# Substitutions in a nanobody against an Aeromonas H-type lectin domain

The target was an H-type lectin domain-containing protein from Aeromonas, and the sequence used may represent a single domain of it. The site consisted mostly of loops, with a few residues from neighbouring strands.

Target sequence: YRIGNCQSGMWKGVEKSLVLTGFATTNCVSWLDASQGICKIVPYVDIYFDESFSEPPNITASLSLPFPATTCSENVLDWFGYSVSDITKDGFRLHGGSSPGGSGCGIAGDSVAISRFGWLATGKKK

Starting nanobody (VHH), 112 residues: EVQLVESGGGLVQAGGSLRLSCVASGITIRKNNMAWYRQPPGNERDWVATINLFETHYADSVKGRFTVSRDNAKNTLYLQMNSLEPEDTATYYCWDLNRNIWGQGTLVTVSS

Computed backbone of the complex, before any changes:
């Protein structure tokens, strides 16, 4: 297909881009320690856009502060991870967790904490 | 501003019931990880229950007696407390884990 088409080569289409951003905190599907926001498996959250793209957008995310209340020292992180699924023009699912570091904050084993993410969706405006 | 405001505390006889409310303003709690904690007089805060979109978990000491729920239309978290015992006497706090925000608390006194 083409962006812009002219009957005499003069038609100019308008390519519109759309950038949406937001924050979301993931939820435990199965709690390991509900008093500290610790999950047995990677938590997720569904995100719905306030405005639709013309087609499914690209998604990026990063861990965001402040940490959800995992009772850990603020701003210290051992690791985090995320993935996205079910991307549509209207939203997506963010899977994401972390292991906050610092005094008294080590999360044992394979467990992960609920985590706050800043996300960016980029794509074509309808 | 973001606030959590607890209410519904008071004096109740052992075996009685109370329902606590936590009204949120400045933030929508419908999808948040939310909890109830309590602080008995002269003691540290104890975890009571946590709720999110998927399930609710309770401390062993309150299982079967307490129920957490939320009303999304009213942006309110509830704690239904049944079969109250003197050991349940405490200030009860609502906690939004997503933002690490506490309410001011509501006092529950259970008399024998």

Residues are numbered sequentially along each chain, not by an antibody scheme. All structures and outcomes were predicted by computer, and none was checked by experiment.

In the starting model, the binder's CDR1 and CDR2 met the target's Thr26 to Ala34 stretch, with CDR2 also reaching Tyr44. Framework residues lay against the target's Ala34 and Ser35, while CDR3 contacted its Thr25, Ala69 and Ile114. Each candidate was built on the best design so far and compared with it.

## Candidate 1: L53I+L97M

The L53I+L97M variant was predicted to engage the target more strongly than the starting design did. In CDR2, Ile53 only grazed the target's Asn27, as leucine had. In CDR3, Met97 kept leucine's backbone hydrogen bond to the target's Ala69 and its packing on Ala69 and Ile114. These unchanged contacts did not explain the gain, and neither substitution could be credited alone. Both were carried forward.

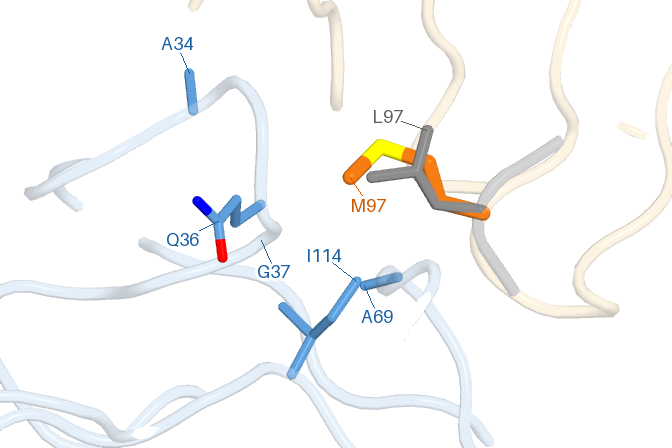
L97M near the target's Ala69 and Ile114, with the old side chain in gray, the new one in orange and target residues in blue. These views use one predicted model apiece and draw its polar contacts as dashes; the text follows the consensus of the predictions, so the two can differ.

## Candidate 2: H57V

For the binder carrying H57V, the computed association was favored over that of the best design so far. Valine packed on the target's Trp31 and Ala34, just as histidine had at this CDR2 position. A compact, nonpolar side chain probably suited these hydrophobic neighbours better than a polar ring. H57V was retained.

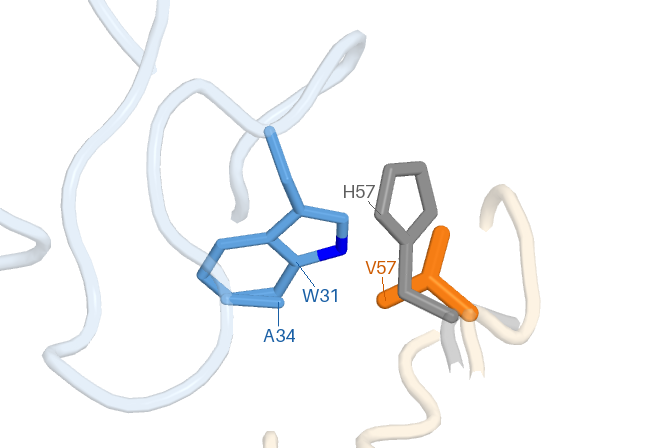
H57V beside the target's Trp31 and Ala34.

## Candidate 3: N33F

In the N33F variant, the predicted bond with the target was far weaker. In CDR1, Asn33 had hydrogen bonded to the backbone of the target's Thr26 and packed on Trp31 and Ile114. The variant yielded no reliable model of the complex, but phenylalanine cannot make that hydrogen bond and may have been too bulky. Asn33 stayed.

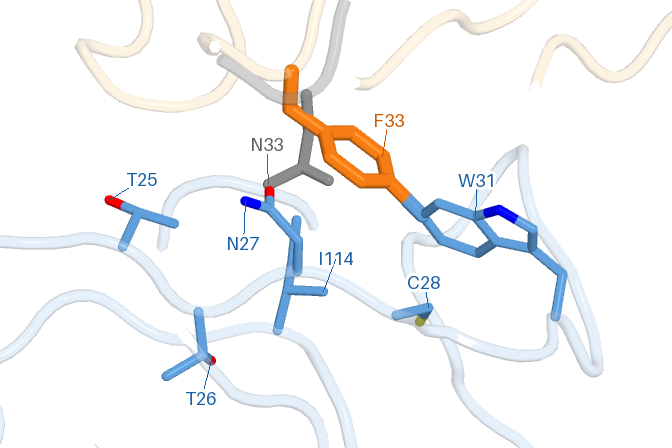
N33F with the target's Thr26, Asn27, Trp31 and Ile114.

## Candidate 4: N52H

When N52H was put into the binder, predicted affinity fell sharply. Asn52, in CDR2, had packed on the target's Asn27 and Trp31 while hydrogen bonding to the backbone of Cys28. The histidine variant could not be placed with confidence; its larger ring plausibly failed to reproduce that close fit. It was discarded.

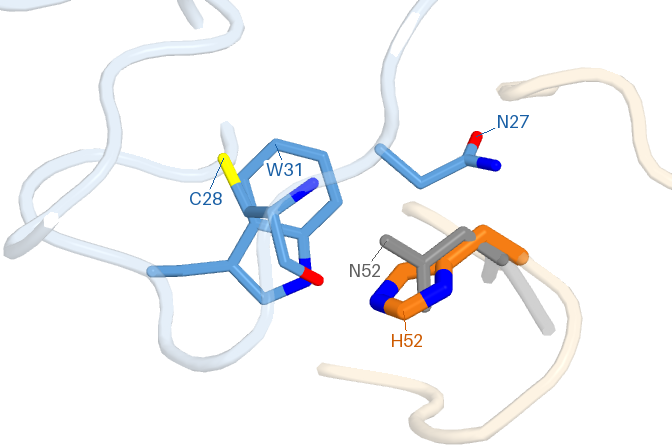
N52H beside the target's Asn27, Cys28 and Trp31.

## Candidate 5: F54K

The sequence containing F54K was predicted to bind more loosely and was dropped. Phe54, in CDR2, had covered the target's Asn27, Cys28, Val29 and Tyr44, whereas lysine merely brushed Val29. The binder's Asn52 and Ile53 also lost their packing on the target's Asn27, and its Glu55 lost a hydrogen bond to the target's Trp31 backbone. A new hydrogen bond from the binder's Asn33 to Asn27 apparently could not compensate.

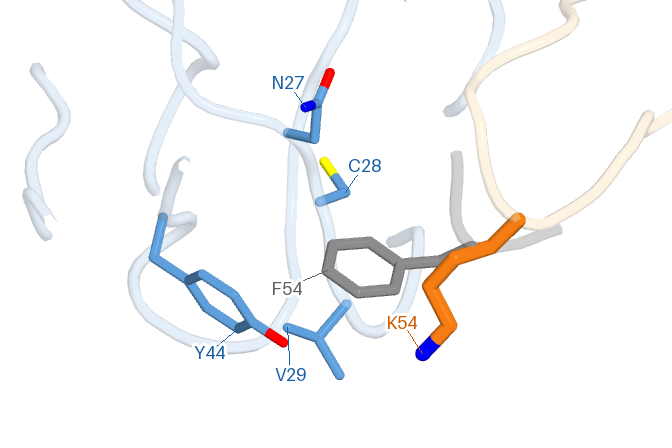
F54K with the target's Asn27, Cys28, Val29 and Tyr44.

## Candidate 6: F54V

What F54V produced was weaker predicted binding, so it was not kept. Valine preserved the nonpolar character of Phe54 but scarcely reached the target's Cys28 and Val29, and missed Asn27 and Tyr44. The binder's Asn33, Asn52 and Glu55 changed contacts as they had with lysine. Hydrophobicity without the ring's breadth seemed insufficient.

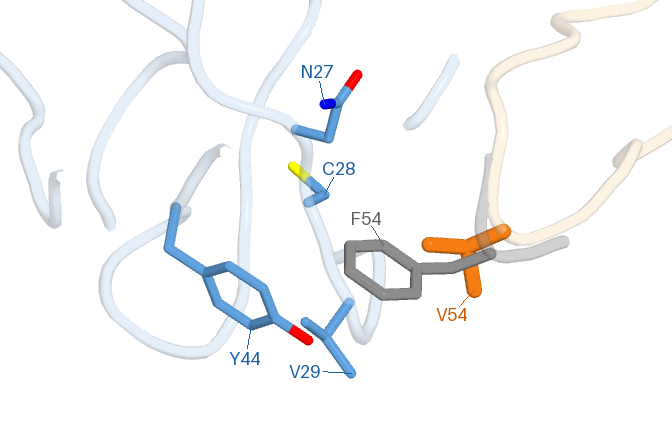
F54V with the target's Asn27, Cys28, Val29 and Tyr44.

## Candidate 7: T50L

The T50L variant was predicted to engage the target much less strongly than the best design so far. Thr50, in CDR2, had packed on the target's Trp31 and Ala34 and hydrogen bonded to the Ala34 backbone. No dependable pose emerged for the variant; leucine's missing hydroxyl and greater bulk were both possible causes. Threonine remained.

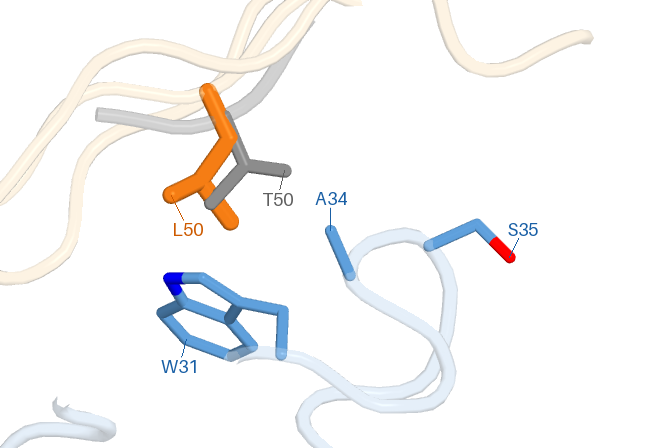
T50L near the target's Trp31, Ala34 and Ser35.

## Candidate 8: E55I+N100I

For the binder carrying E55I+N100I, the modelled association was strongly disfavored. In CDR2, Ile55 gave up glutamate's packing and backbone hydrogen bond with the target's Trp31, leaving only glancing contact with Val29 and Trp31. In CDR3, Ile100 packed on the target's Pro66 and Phe67, where asparagine had skimmed Phe67 and Ala69. The lost hydrogen bond was a plausible cost, but the two effects could not be separated. Neither substitution was kept.

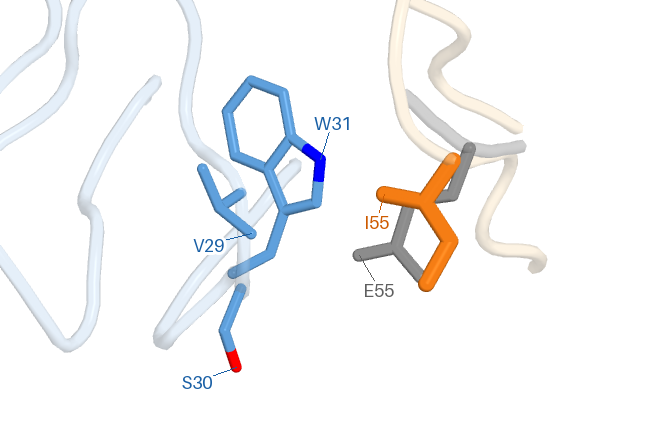
E55I beside the target's Val29, Ser30 and Trp31.

## Candidate 9: F54A

In the F54A variant, the bond with the target was computed to be weaker. Alanine retained only faint contact with the target's Cys28 and Val29. At the target's Asn27, the binder again gained a hydrogen bond from Asn33 and lost packing from Asn52. As with lysine and valine, loss of the ring's broad contact was the likely cause, and Phe54 stayed.

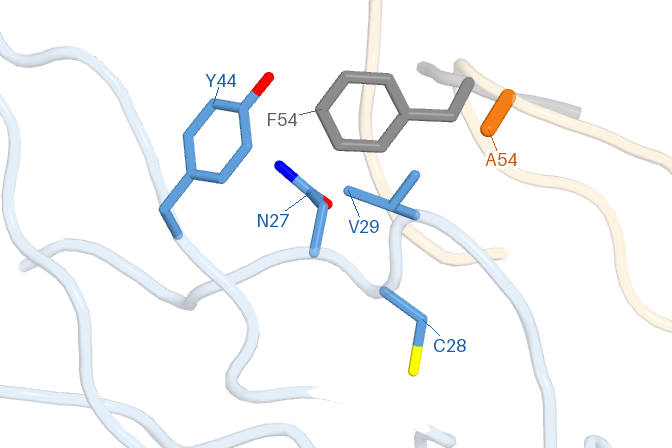
F54A with the target's Asn27, Cys28, Val29 and Tyr44.

## Candidate 10: F54Y+E55R

When F54Y+E55R was introduced, predicted affinity fell. Tyr54 still packed on the target's Cys28 and Val29, and now hydrogen bonded to Tyr44. Arg55 packed on the target's Trp31 but bonded to the backbone of Val29 instead of Trp31. The binder's positions 52, 53 and 54 all lost their packing on the target's Asn27, which may have outweighed the new bonds. Neither substitution could be blamed alone, and both were dropped.

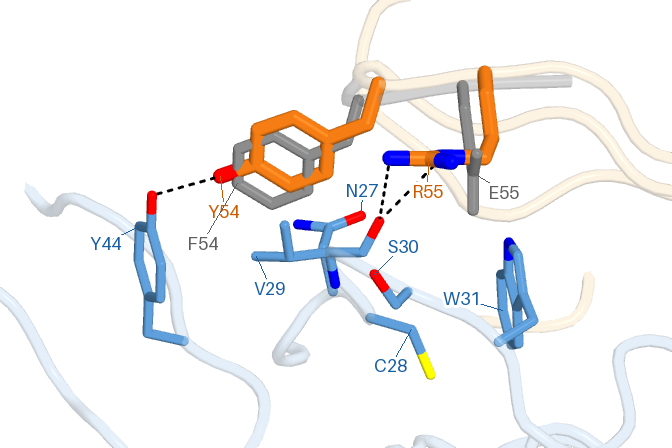
F54Y+E55R with the target's Asn27, Cys28, Val29, Trp31 and Tyr44.

## Candidate 11: N52Q

The sequence containing N52Q was predicted to bind far more loosely. Glutamine kept the hydrogen bond to the target's Cys28 backbone and the packing on Trp31, but no longer packed on Asn27. The binder's Asn33 gained a bond to that asparagine, and its Glu55 bonded to the target's Trp31 side chain instead of the backbone. These modest shifts did not explain so large a loss, although both glutamine and histidine suggested little tolerance for extra size. Asn52 stayed.

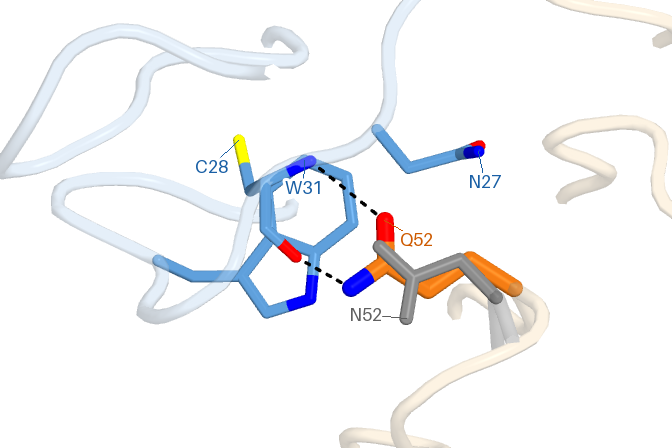
N52Q beside the target's Asn27, Cys28 and Trp31.

## Candidate 12: M97E

What M97E produced was much weaker predicted binding, and it was rejected. Met97 had packed on the target's Ile114 and shared a backbone hydrogen bond with Ala69. The variant's pose was uncertain, but glutamate could in principle make the same backbone bond, so a charge in a hydrophobic spot was the likelier problem.

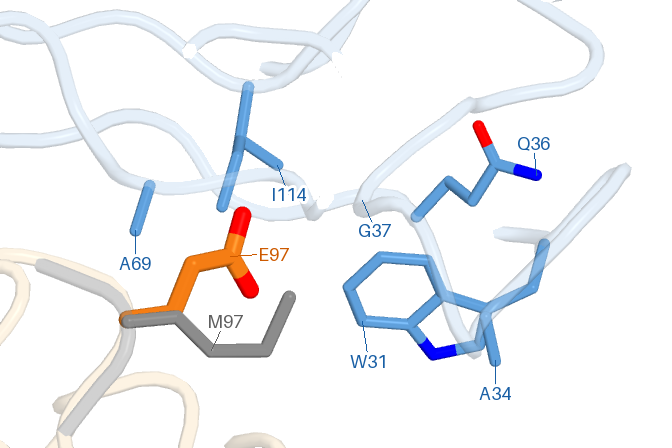
M97E, with the variant laid onto the earlier design's pose, near the target's Ala69 and Ile114.

## Candidate 13: I53R

The I53R variant was predicted to engage the target less strongly than the best design so far. Arginine packed on the target's Asn27, as isoleucine had, and added a salt bridge to Asp46, while the binder's Asn52 lost its packing on Asn27. The salt bridge may have repaid too little of the cost of ordering and desolvating a long, charged side chain. Ile53 was kept.

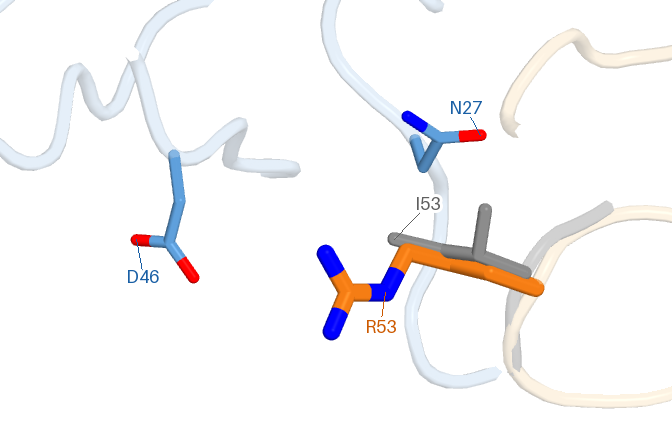
I53R with the target's Asn27 and Asp46.

## Candidate 14: V57F

For the binder carrying V57F, the computed association was heavily disfavored. Val57 had rested on the target's Trp31 and Ala34, and the variant gave no trustworthy pose. Phenylalanine, somewhat larger than even the original histidine, probably exceeded the available space. Valine remained.

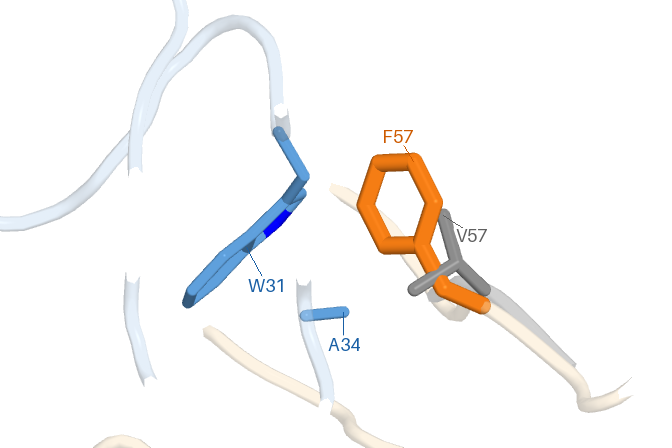
V57F beside the target's Trp31 and Ala34.

## Candidate 15: E55S

In the E55S variant, the predicted bond with the target was stronger. Glutamate had packed on the target's Trp31 and bonded to its backbone; serine hydrogen bonded to its side chain instead. The binder's Asn33 gained a bond to the target's Asn27, and its Arg99 packed on the target's Arg116. Meanwhile, the binder's Asn52 lost its packing on Asn27, and its Met97 lost the backbone bond to the target's Ala69.

Several of these shifts had also occurred in weaker candidates, so they did not explain the gain. A small, neutral hydroxyl may simply have suited the indole ring's edge. E55S was carried forward.

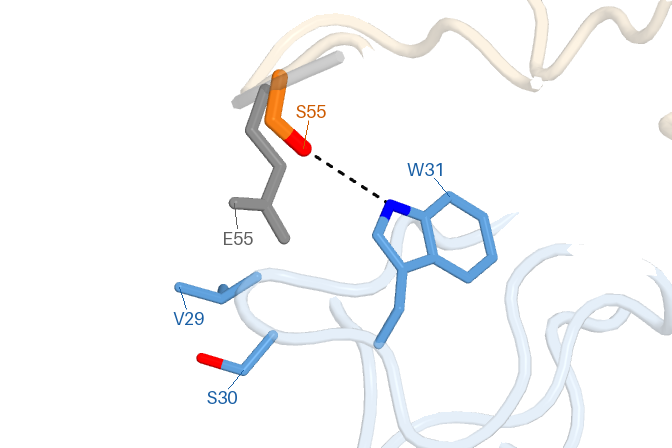
E55S beside the target's Val29, Ser30 and Trp31.

## Candidate 16: F54E+S55T

When F54E+S55T was put into the binder, predicted affinity dropped steeply. Thr55 preserved serine's hydrogen bond to the target's Trp31, but Glu54 made only marginal contact with Cys28, Val29 and Tyr44. The binder's Arg99 also stopped packing on the target's Arg116. Earlier results pointed to loss of the phenyl ring, though a contribution from threonine could not be excluded. Both substitutions were discarded.

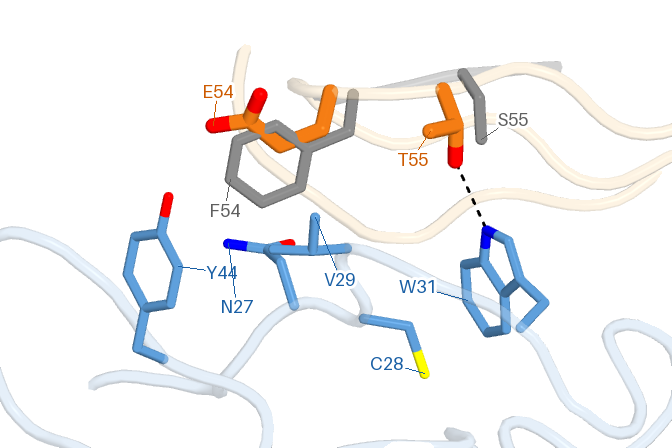
F54E+S55T with the target's Asn27, Cys28, Val29, Trp31 and Tyr44.

## Candidate 17: I53H

The sequence containing I53H was predicted to bind more loosely and was set aside. Isoleucine had packed on the target's Asn27, which histidine only brushed. Together with the arginine result, this suggested a preference for an aliphatic side chain.

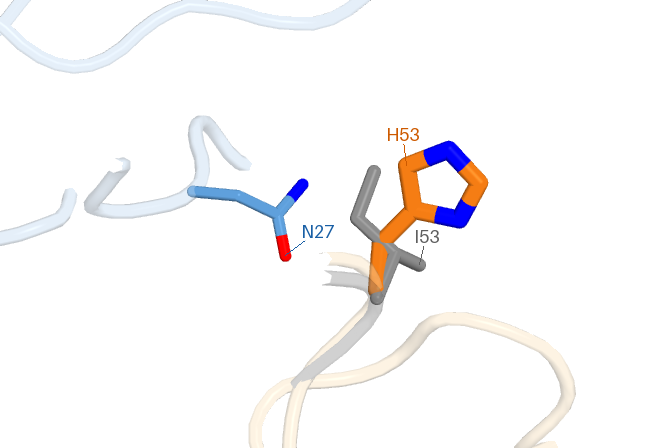
I53H beside the target's Asn27.

## Candidate 18: N100F

What N100F produced was essentially unaltered predicted binding. Asn100 had lightly touched the target's Phe67 and Ala69, whereas phenylalanine packed on Leu65 and Pro68. Added hydrophobic contact here apparently brought no net benefit, and the best design so far kept its asparagine.

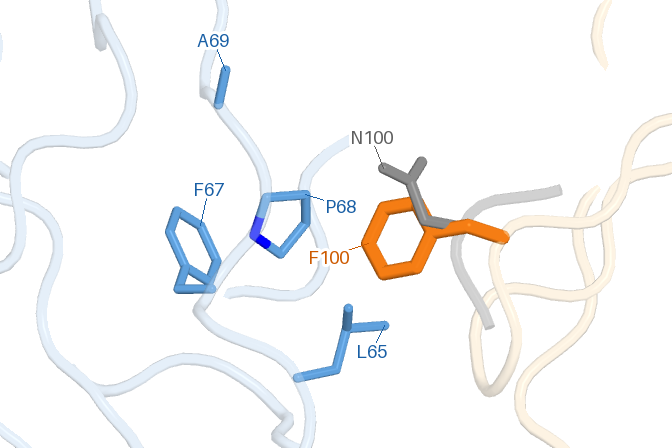
N100F with the target's Leu65, Phe67, Pro68 and Ala69.

## Candidate 19: V57N

The V57N variant was predicted to engage the target far less strongly than the best design so far. Valine had packed on the target's Trp31, but asparagine packed on Ala34 instead. The binder's Met97 regained its backbone bond to the target's Ala69, while its Arg99 lost packing on the target's Arg116. A small polar amide probably could not cover the tryptophan as valine or histidine had. Val57 stayed.

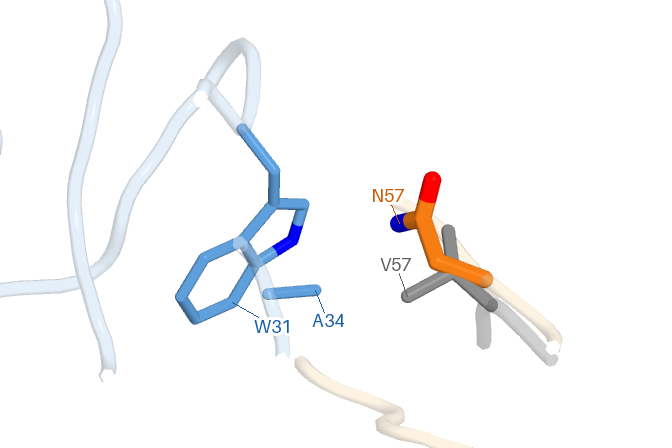
V57N beside the target's Trp31 and Ala34.

## The final design

The best design overall was candidate 15, carrying L53I+E55S+H57V+L97M. Its predicted binding was far stronger than that of the starting design, and its interface was modelled with confidence.

Final sequence: EVQLVESGGGLVQAGGSLRLSCVASGITIRKNNMAWYRQPPGNERDWVATINIFSTVYADSVKGRFTVSRDNAKNTLYLQMNSLEPEDTATYYCWDMNRNIWGQGTLVTVSS

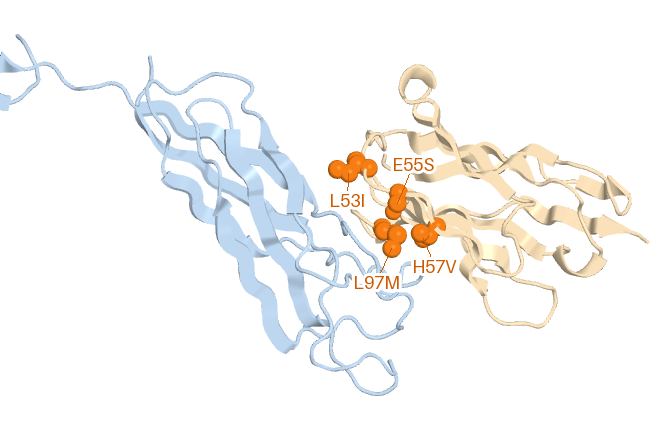
The whole final complex, with the target in pale blue, the binder in pale orange and side chains that differ from the start as orange spheres.

## What this target wants from a binder

The predictions favored a close fit around the target's Trp31 and the loop preceding it. The binder's Asn33, Thr50 and Asn52 supplied short polar side chains that bonded to the target's backbone at Thr26, Ala34 and Cys28, respectively. Every larger replacement tried there was predicted to bind far more weakly.

In the rest of the binder's CDR2, the predictions favored aliphatic Ile53 against the target's Asn27 and aromatic Phe54 across Asn27, Cys28, Val29 and Tyr44. Beside the target's Trp31, they favored the binder's small, hydrogen-bonding Ser55 and compact, nonpolar Val57. In CDR3, they favored a hydrophobic residue at position 97 against the target's Ile114, while position 100 accepted asparagine or phenylalanine. The binder's Tyr37, Trp47, Trp95, Asn98 and Arg99 also contacted the target but were never varied.

The predictions argued against removing the ring at binder position 54, placing a negative charge at 97, or putting a bulky ring or polar amide at 57. They also gave no reason to pursue a salt bridge or extra packing for its own sake.